# Substitutions in a minibinder against an N-acetyltransferase domain-containing protein

The target is an N-acetyltransferase domain-containing protein from Alphaproteobacteria.

Target sequence: MDEKIDLVFDPDNERAASYVRDRLSMFNSSRTGKSDYYPCYIFLKGEKSETLGGLLGYIWSDWLFISILWVDEALRGKGHATRLMDAAEDYARYRNCHSAFLDTHTWQARPFYERRGYELFATLDDFPPGHQKFFLKKRLTP

Starting binder sequence: MDLSDATIFAEEDFYKENDDGNSASMRIRVLRRGNLFYALVRFRRYELRDGKRELAFDFSVIYRFDSEAEARRMAEVYEDVRGGNLFKAFLV

Backbone model:
Amino acid sequence: MDEKIDLVFDPDNERAASYVRDRLSMFNSSRTGKSDYYPCYIFLKGEKSETLGGLLGYIWSDWLFISILWVDEALRGKGHATRLMDAAEDYARYRNCHSAFLDTHTWQARPFYERRGYELFATLDDFPPGHQKFFLKKRLTP
Amino acid sequence: MDLSDATIFAEEDFYKENDDGNSASMRIRVLRRGNLFYALVRFRRYELRDGKRELAFDFSVIYRFDSEAEARRMAEVYEDVRGGNLFKAFLV
């Protein structure tokens, strides 16, 4: 008798999703000897510990990925985004990362990243329609 | 975050002047408070105004670790590259 196996669409099943993610992570670790997934969360904090901006990303496989960079509008133009990026790249060097990558859209600040030495390596067209998503990378070591 | 009561395990200072009289400093500390260890890096920039140096910027980056070895290795990032990206951006 064959075992009955179904394909189930269940977008709310966070427990099953976590199980699948964890099993892949264990497999990848067994093949690479690397289990090291490090959050890269850096926050601008005011005097009352309020959050005024931040950078979110992660480190895996000796790469830094930067997913979010945001600074409160009242604090823009004062070098804080640069400080967040610099701190993230310094943390990545601490973790022995050789490179970093990120994505950004046509309506965002691609020139900011290019001035920091990030270089375009891939583009997705119509993401969303009428716009592009750019993938940029930078080598962190000489 | 207030680390004024932390035990200082290591401290190093760097200072650099530009030809135009502007200057910057970086102080690196490895600290312990309770069971946690920190690499605290403080950056200061001075600008020459009316013949006097005035403090223009003063900020810190604080990294938290579970061990002294990790905190020392983070401090080495700033020591080995003479201040990392942050110090280079301040030295103009």
């Amino acid at each position: 008798m064959d075992e009955k196996i179904d394909l189930v669409f269940d977008p709310d099943n966070e427990r099953a999703a976590s199980y699948v993610r964890d099993r892949l992570s264990m497999f990848n670790s067994s093949r690479t000897g690397k289990s090291d997934y490090y959050p890269c969360y850096i926050f601008l904090k005011g005097e009352k510990s309020e959050t005024l901006g931040g950078l979110l990303g992660y480190i895996w496989s000796d790469w830094l990925f930067i997913s979010i960079l945001w600074v409160d509008e009242a604090l823009r133009g004062k070098g804080h985004a640069t400080r967040l990026m610099d701190a993230a790249e310094d943390y990545a060097r601490y973790r022995n990362c050789h490179s970093a990558f990120l994505d950004t859209h046509t309506w965002q600040a691609r020139p900011f990243y290019e001035r920091r030495g990030y270089e375009l390596f891939a583009t997705l067209d119509d993401f969303p329609p009428g716009h592009q998503k750019f993938f940029l990378k930078k080598r962190l070591t000489p | 975050m207030d680390l004024s009561d932390a035990t200082i395990f290591a401290e190093e200072d760097f200072y650099k002047e530009n030809d135009d009289g502007n200057s910057a400093s970086m102080r690196i500390r490895v600290l312990r408070r309770g069971n946690l260890f920190y690499a605290l890096v403080r950056f200061r920039r001075y600008e020459l105004r009316d013949g006097k140096r005035e403090l223009a910027f003063d900020f810190s980056v604080i990294y938290r670790f579970d061990s002294e070895a990790e905190a020392r290795r983070m401090a080495e990032v700033y020591e080995d590259v003479r201040g990392g990206n942050l110090f280079k951006a301040f030295l103009v």

All structures and binding effects described here are computed predictions and should not be taken as experimental results.

## 1. Candidate F65Y

Relative to the starting binder, F65Y lowers the predicted affinity. The substitution adds a hydroxyl to an aromatic ring in the binder's fourth strand. Neither version docks reliably, so contacts cannot explain the decline. The starting binder remains the parent sequence.

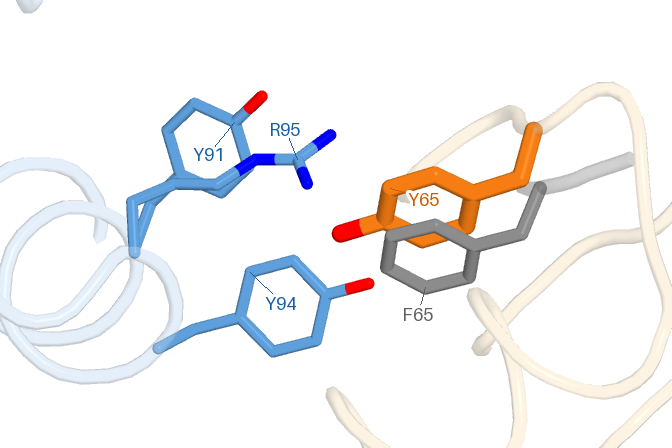
F65Y near target Y91, Y94 and R95, with the old side chain in gray, the new one in orange and target residues in blue. These views use one predicted model apiece and draw its polar contacts as dashes; the text follows the consensus of the predictions, so the two can differ.

## 2. Candidate Y78F

Y78F probably makes no real difference to the modelled affinity. It removes a hydroxyl from the binder's first helix, and the new phenylalanine only grazes target D90. The parent sequence has no dependable placement for comparison and stays unchanged.

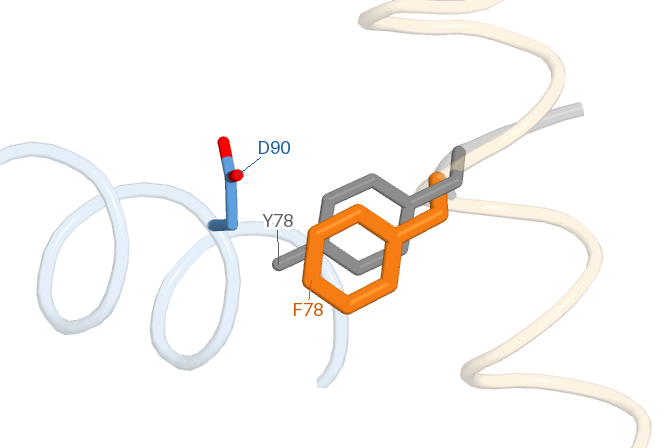
Y78F with target D90.

## 3. Candidate L86F

In this binder, L86F leaves predicted binding essentially unaltered. A larger, aromatic side chain replaces leucine in the second helix, but the binder's position on the target is uncertain both before and after. The substitution is not retained.

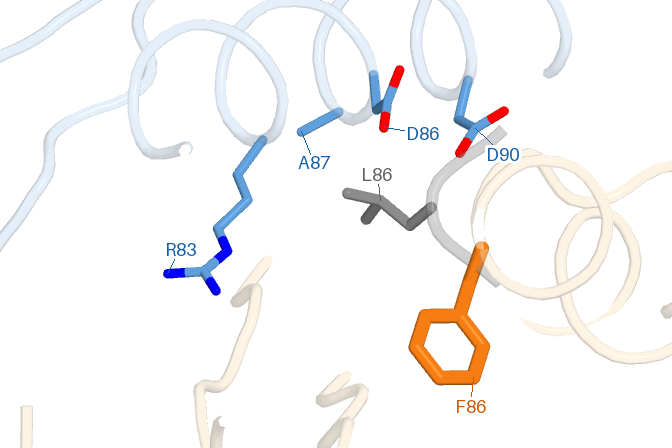
L86F with target R83, D86, A87 and D90.

## 4. Candidate V77E, N85D

Applied together, V77E and N85D are predicted to be detrimental to binding. They add negative charge to the binder's first helix and to a loop, respectively. No reliable complex emerges to explain the result, and their effects cannot be separated. Both are discarded.

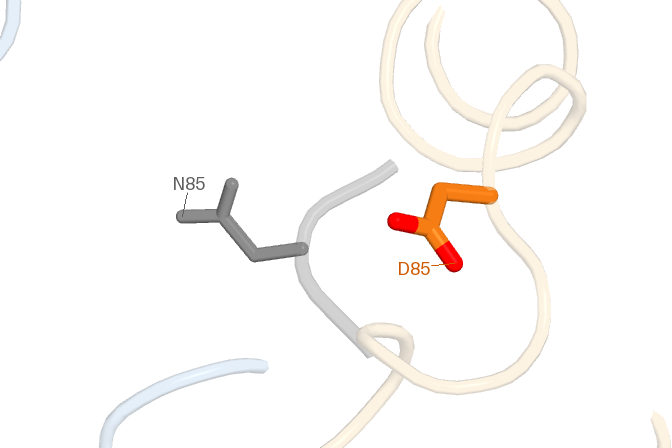
N85D, with the old binder superposed on the new pose and no target residue close enough to draw.

## 5. Candidate F57D

Relative to the parent sequence, F57D greatly raises the predicted affinity. The binder previously had no well-defined placement, whereas the new aspartate in its fourth strand forms a salt bridge with R83 on a target helix. A carboxylate complements the positive charge of arginine, and this pairing plausibly helps fix the binder in one orientation. This candidate becomes the parent sequence.

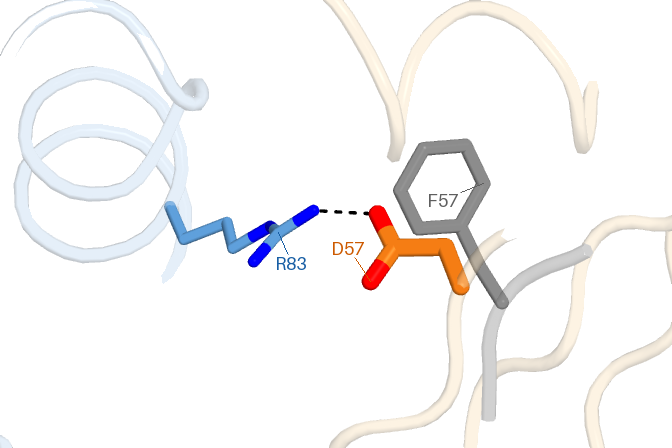
F57D with target R83.

## 6. Candidate D20E

D20E probably causes a loss in modelled affinity. It lengthens an acidic side chain in a binder loop, and neither form makes a lasting contact with the target.

Elsewhere, binder R82 loses its packing against target D86 and its salt bridges to target D86 and D90. Binder N85 gains contact with target D86 and a hydrogen bond to target E89, while binder L86 meets target R83. The lost charge pairing may account for the decline, although it is unclear how the loop substitution brings it about. D20 is kept.

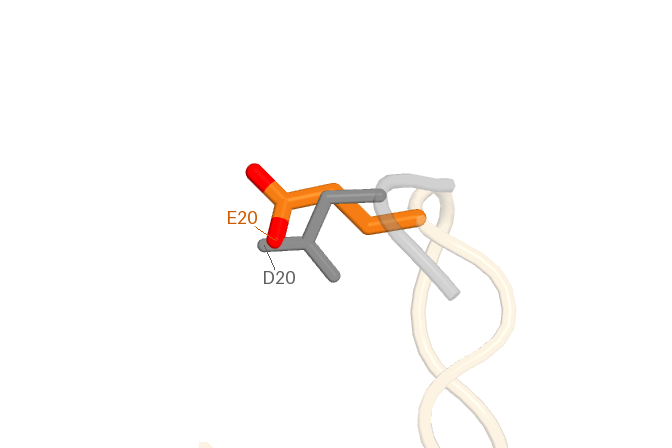
D20E, with no target residue close enough to draw.

## 7. Candidate V61I, Y78D

In this binder, V61I with Y78D sharply reduces predicted binding. In the parent sequence, binder V61 in the fourth strand brushes target A87, and binder Y78 rests against target D90 and hydrogen-bonds to it. The candidate no longer docks in a dependable way.

An aspartate facing D90 could be repelled, and the larger isoleucine could crowd A87, but neither explanation is tested alone. Both substitutions are dropped.

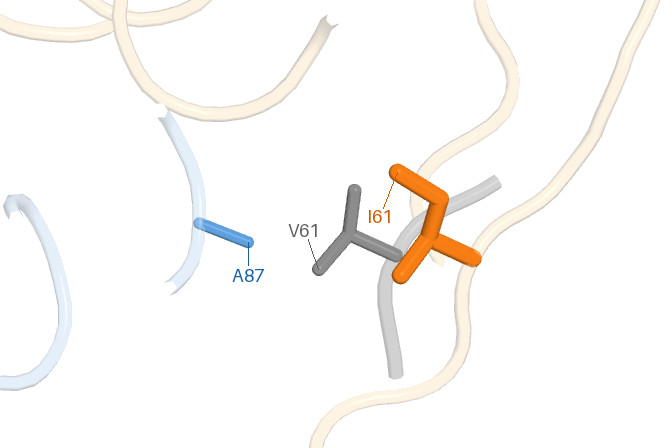
V61I with target A87, shown with the variant superposed on the earlier design's pose.

## 8. Candidate Y78V, L91D

Applied together, Y78V and L91D are predicted to be strongly beneficial for binding. Binder Y78 gives up its hydrogen bond and packing with target D90, and the valine makes no persistent target contact. In the binder's terminal loop, L91 lies against target T82, which the aspartate only skims. Binder V77 also loses contact with target D90.

These lost contacts do not explain so large a gain, and neither substitution can be credited individually. The result does suggest that the tyrosine's hydrogen bond is dispensable. Both substitutions enter the parent sequence.

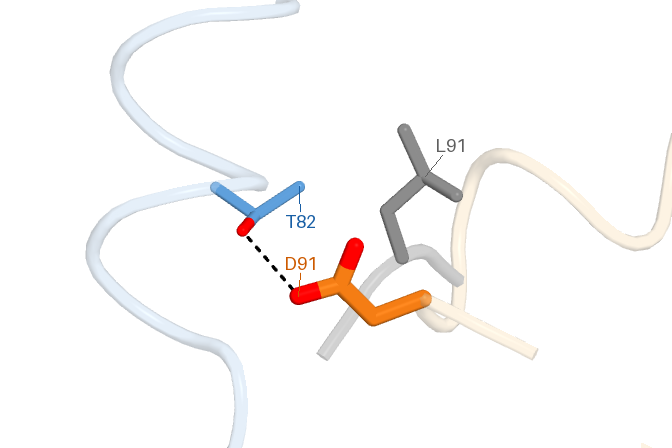
L91D with target T82.

## 9. Candidate E76A

Relative to the parent sequence, E76A raises the predicted affinity. Neither side chain at this position in the binder's first helix steadily engages the target. Elsewhere, binder V92 gains contact with target G77, binder R73 approaches the like-charged target R95, and binder Y63 loses a hydrogen bond to the backbone of target A87.

The benefit is probably indirect. Alanine favors helix formation, and removing a carboxylate may ease the approach to acidic target residues, but the contacts establish neither mechanism. E76A is carried forward.

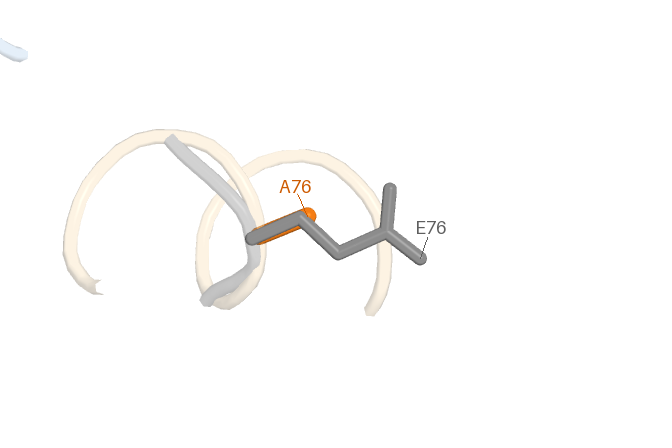
E76A, with no target residue close enough to draw.

## 10. Candidate A89K

A89K probably costs the binder some of its modelled affinity. In the binder's second helix, the alanine lightly touches target R83, whereas the lysine makes marginal contact with target T82. Binder V92 leaves target G77, and binder Y63 regains its hydrogen bond to the target A87 backbone.

A long, positive side chain may be poorly suited to the neighborhood of R83, although such slight contacts offer limited evidence. A89 is kept.

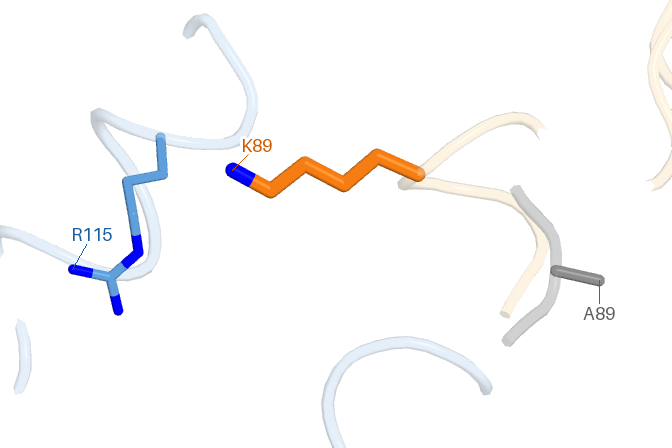
A89K with target R115, shown with the old binder superposed on the new pose.

## 11. Candidate D57H, R82W

In this binder, D57H with R82W reduces predicted binding. Histidine retains only a glancing contact with target R83 in place of the salt bridge. In the binder's first helix, R82 forms salt bridges with target D86 and D90, lies along D86 and hydrogen-bonds to its backbone. Tryptophan keeps contact with D86 and hydrogen-bonds to D90, but cannot form salt bridges.

Binder V81 shifts from target R93 to D90, binder V92 leaves target G77, and the hydrogen bond from binder Y63 to target A87 returns. Lost charge complementarity is the likely cause of the decline, though the share of each substitution is unknown. Neither is retained.

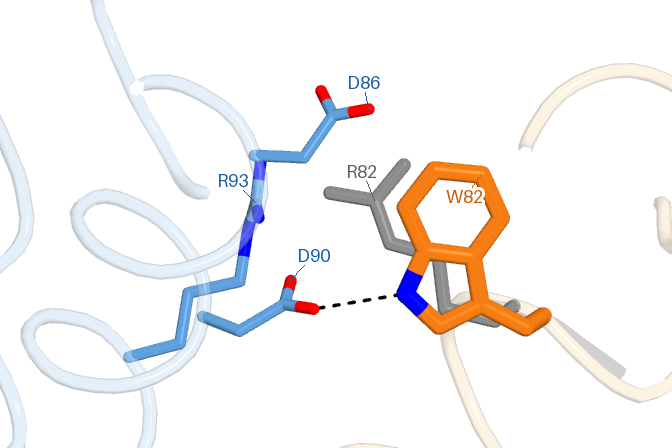
R82W with target D86, D90 and R93.

## 12. Candidate F59L

Applied to this binder, F59L is predicted to be severely detrimental to binding. Both phenylalanine and leucine in the fourth strand sit against target R83, but the salt bridge between binder D57 and R83 disappears in the candidate.

The flat aromatic ring may hold the arginine where the aspartate can reach it, a role that a branched aliphatic side chain would fill poorly. The parent sequence keeps F59.

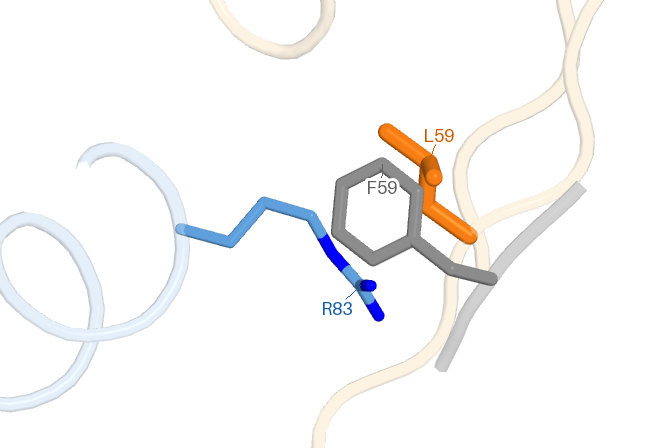
F59L with target R83.

## 13. Candidate R82K

Relative to the parent sequence, R82K lowers the predicted affinity. Lysine preserves the salt bridges to target D86 and D90 and avoids the arginine's close approach to target R93. However, it loses both the packing against D86 and the hydrogen bond to that residue's backbone.

Binder V92 also separates from target G77 and G79. New contacts of binder V61 and Y63 with target A87, and of binder D91 with target T82, do not compensate. Charge alone thus seems insufficient, and the broad guanidinium group with its additional hydrogen-bond donors probably matters. R82 stays.

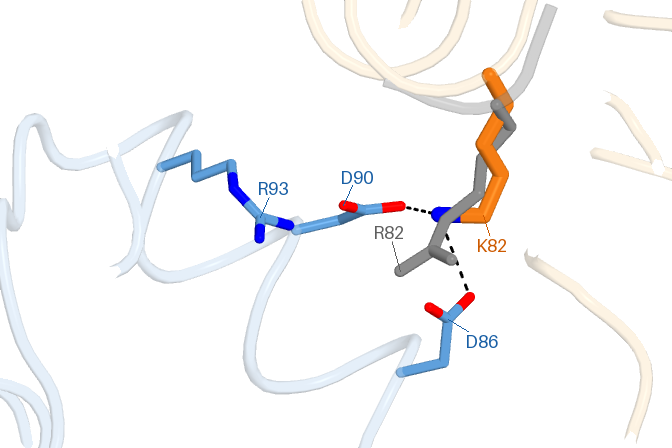
R82K with target D86, D90 and R93.

## 14. Candidate V92A

V92A probably has no real effect on the modelled affinity. The binder's terminal valine lies across the target loop of G77, K78 and G79. Alanine instead makes a backbone hydrogen bond with target T82, and binder Y63 again bonds to the target A87 backbone.

Either the new hydrogen bonds offset the lost packing or this end of the binder contributes little. The parent sequence is unchanged.

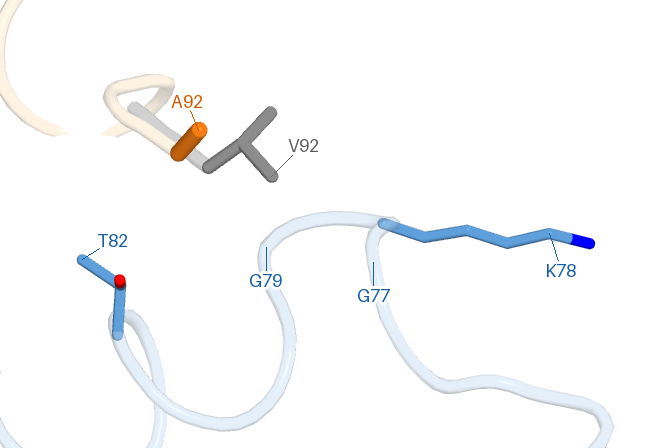
V92A with target G77, K78, G79 and T82.

## 15. Candidate R73W

In this binder, R73W weakens predicted binding. The arginine, in the first helix, rests against target Y94 and hydrogen-bonds to its backbone, while lying close to the positive target R95. Tryptophan keeps both interactions with Y94 and removes the like-charge pairing, and binder Y63 recovers its bond to target A87.

The contacts therefore do not explain the loss. The rigid indole may simply fit less well than a flexible arginine. The substitution is discarded.

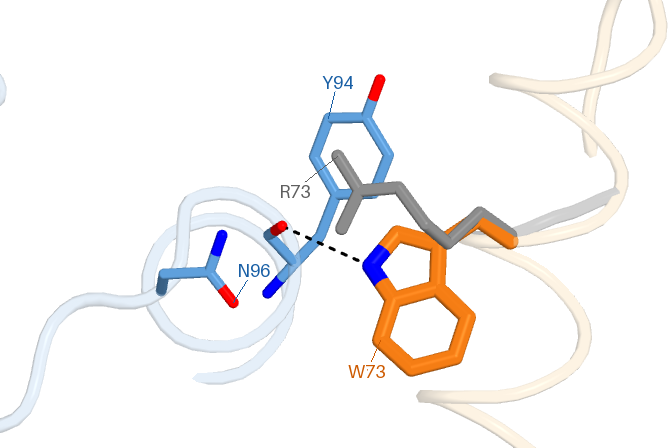
R73W with target Y94 and N96.

## 16. Candidate R73V

Applied to this binder, R73V is predicted to be detrimental to binding. Valine still contacts target Y94, but its side chain cannot hydrogen-bond to the Y94 backbone.

That missing bond cannot be the whole explanation at this position, because tryptophan retains it and also fares worse. Together, the candidates suggest that arginine's combination of reach, flexibility and polarity outweighs any repulsion from target R95. R73 is kept.

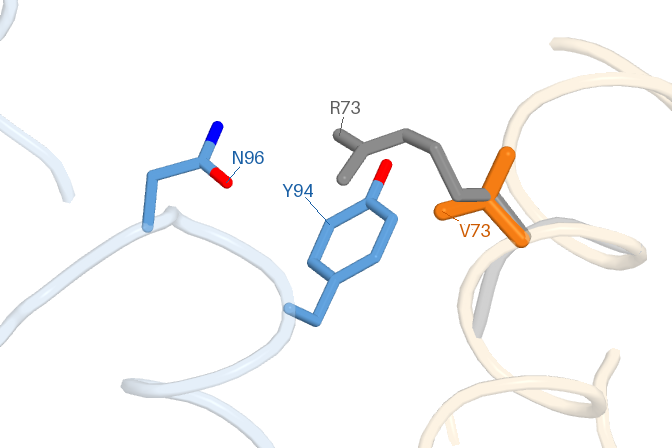
R73V with target Y94 and N96.

## 17. Candidate Y63A

Relative to the parent sequence, Y63A greatly lowers the predicted affinity. The tyrosine in the binder's fourth strand lies against target Y91, and with alanine the binder has no reliable placement on the target.

Removing the ring probably leaves a gap in the aromatic part of the interface and may also disturb the binder's own packing. The parent sequence keeps Y63.

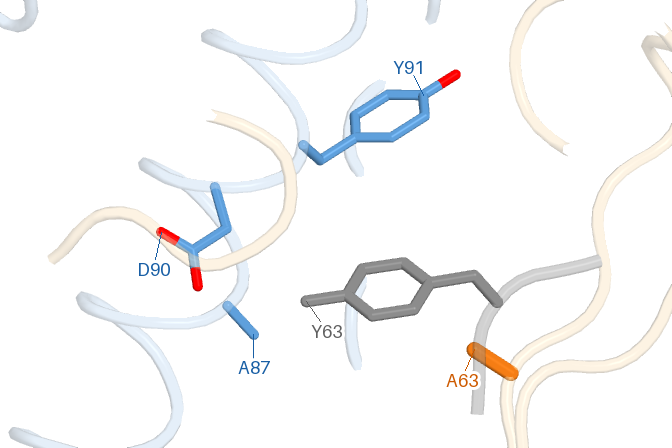
Y63A with target A87, D90 and Y91, shown with the variant superposed on the earlier design's pose.

## 18. Candidate F90Q

F90Q probably brings a loss in modelled affinity. In the binder's second helix, the phenylalanine only brushes target R83, and the glutamine similarly grazes target T82. Binder V92 loses contact with target G77 and G79, while binder Y63 regains its bond to target A87.

With so little direct contact, the ring may serve mainly to support the end of the binder, which a polar side chain would do less well. F90Q is not retained.

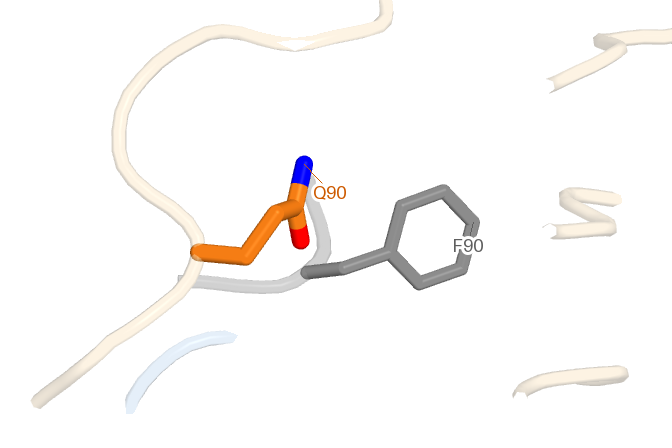
F90Q, with the old binder superposed on the new pose and no target residue close enough to draw.

## Final design and target preferences

The best design overall is candidate 9, which carries F57D, E76A, Y78V and L91D. It is predicted to bind far better than the starting binder, and its interface is modelled with confidence.

Final binder sequence: MDLSDATIFAEEDFYKENDDGNSASMRIRVLRRGNLFYALVRFRRYELRDGKRELADDFSVIYRFDSEAEARRMAAVVEDVRGGNLFKAFDV

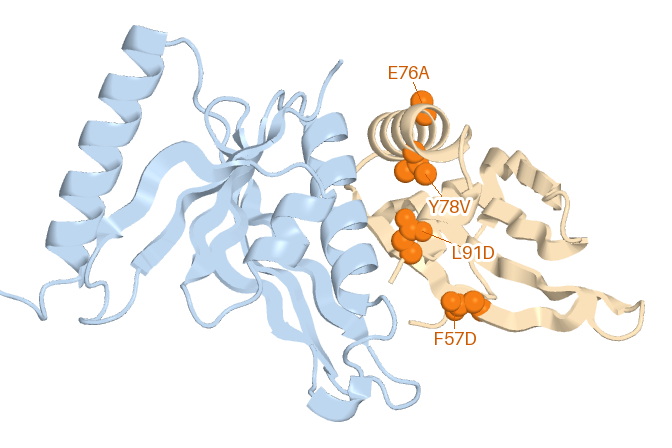
The final complex, with the target in pale blue, the binder in pale orange and side chains that differ from the start as orange spheres.

The predictions favor a binder whose fourth strand and first helix cover the target helix from R83 to R95. At the charged end, they favor an aspartate at binder position 57 and an aromatic ring at 59, both engaging target R83. They also favor arginine over lysine at binder position 82, opposite target D86 and D90.

Further along, the models favor tyrosine at binder position 63 against target Y91, and arginine at 73 against target Y94. Nonpolar binder residues complete this surface: F65 meets target Y94, M74 meets target D90, Y91 and Y94, V77 meets target R93 and Y94, and V81 meets target R93. These are supported mainly by the modelled structure. Alanine is preferred to glutamate at binder position 76, Y78V and L91D are supported only as a pair, and position 92 accepts valine or alanine.

The predictions argue against replacing the binder's rings at 59, 63 and 90 with the non-aromatic residues tried, exchanging its arginines at 73 and 82, or placing lysine at 89. They also discourage counting an added hydrogen bond as progress, since the bond from binder Y63 to target A87 repeatedly returns without any gain in predicted affinity.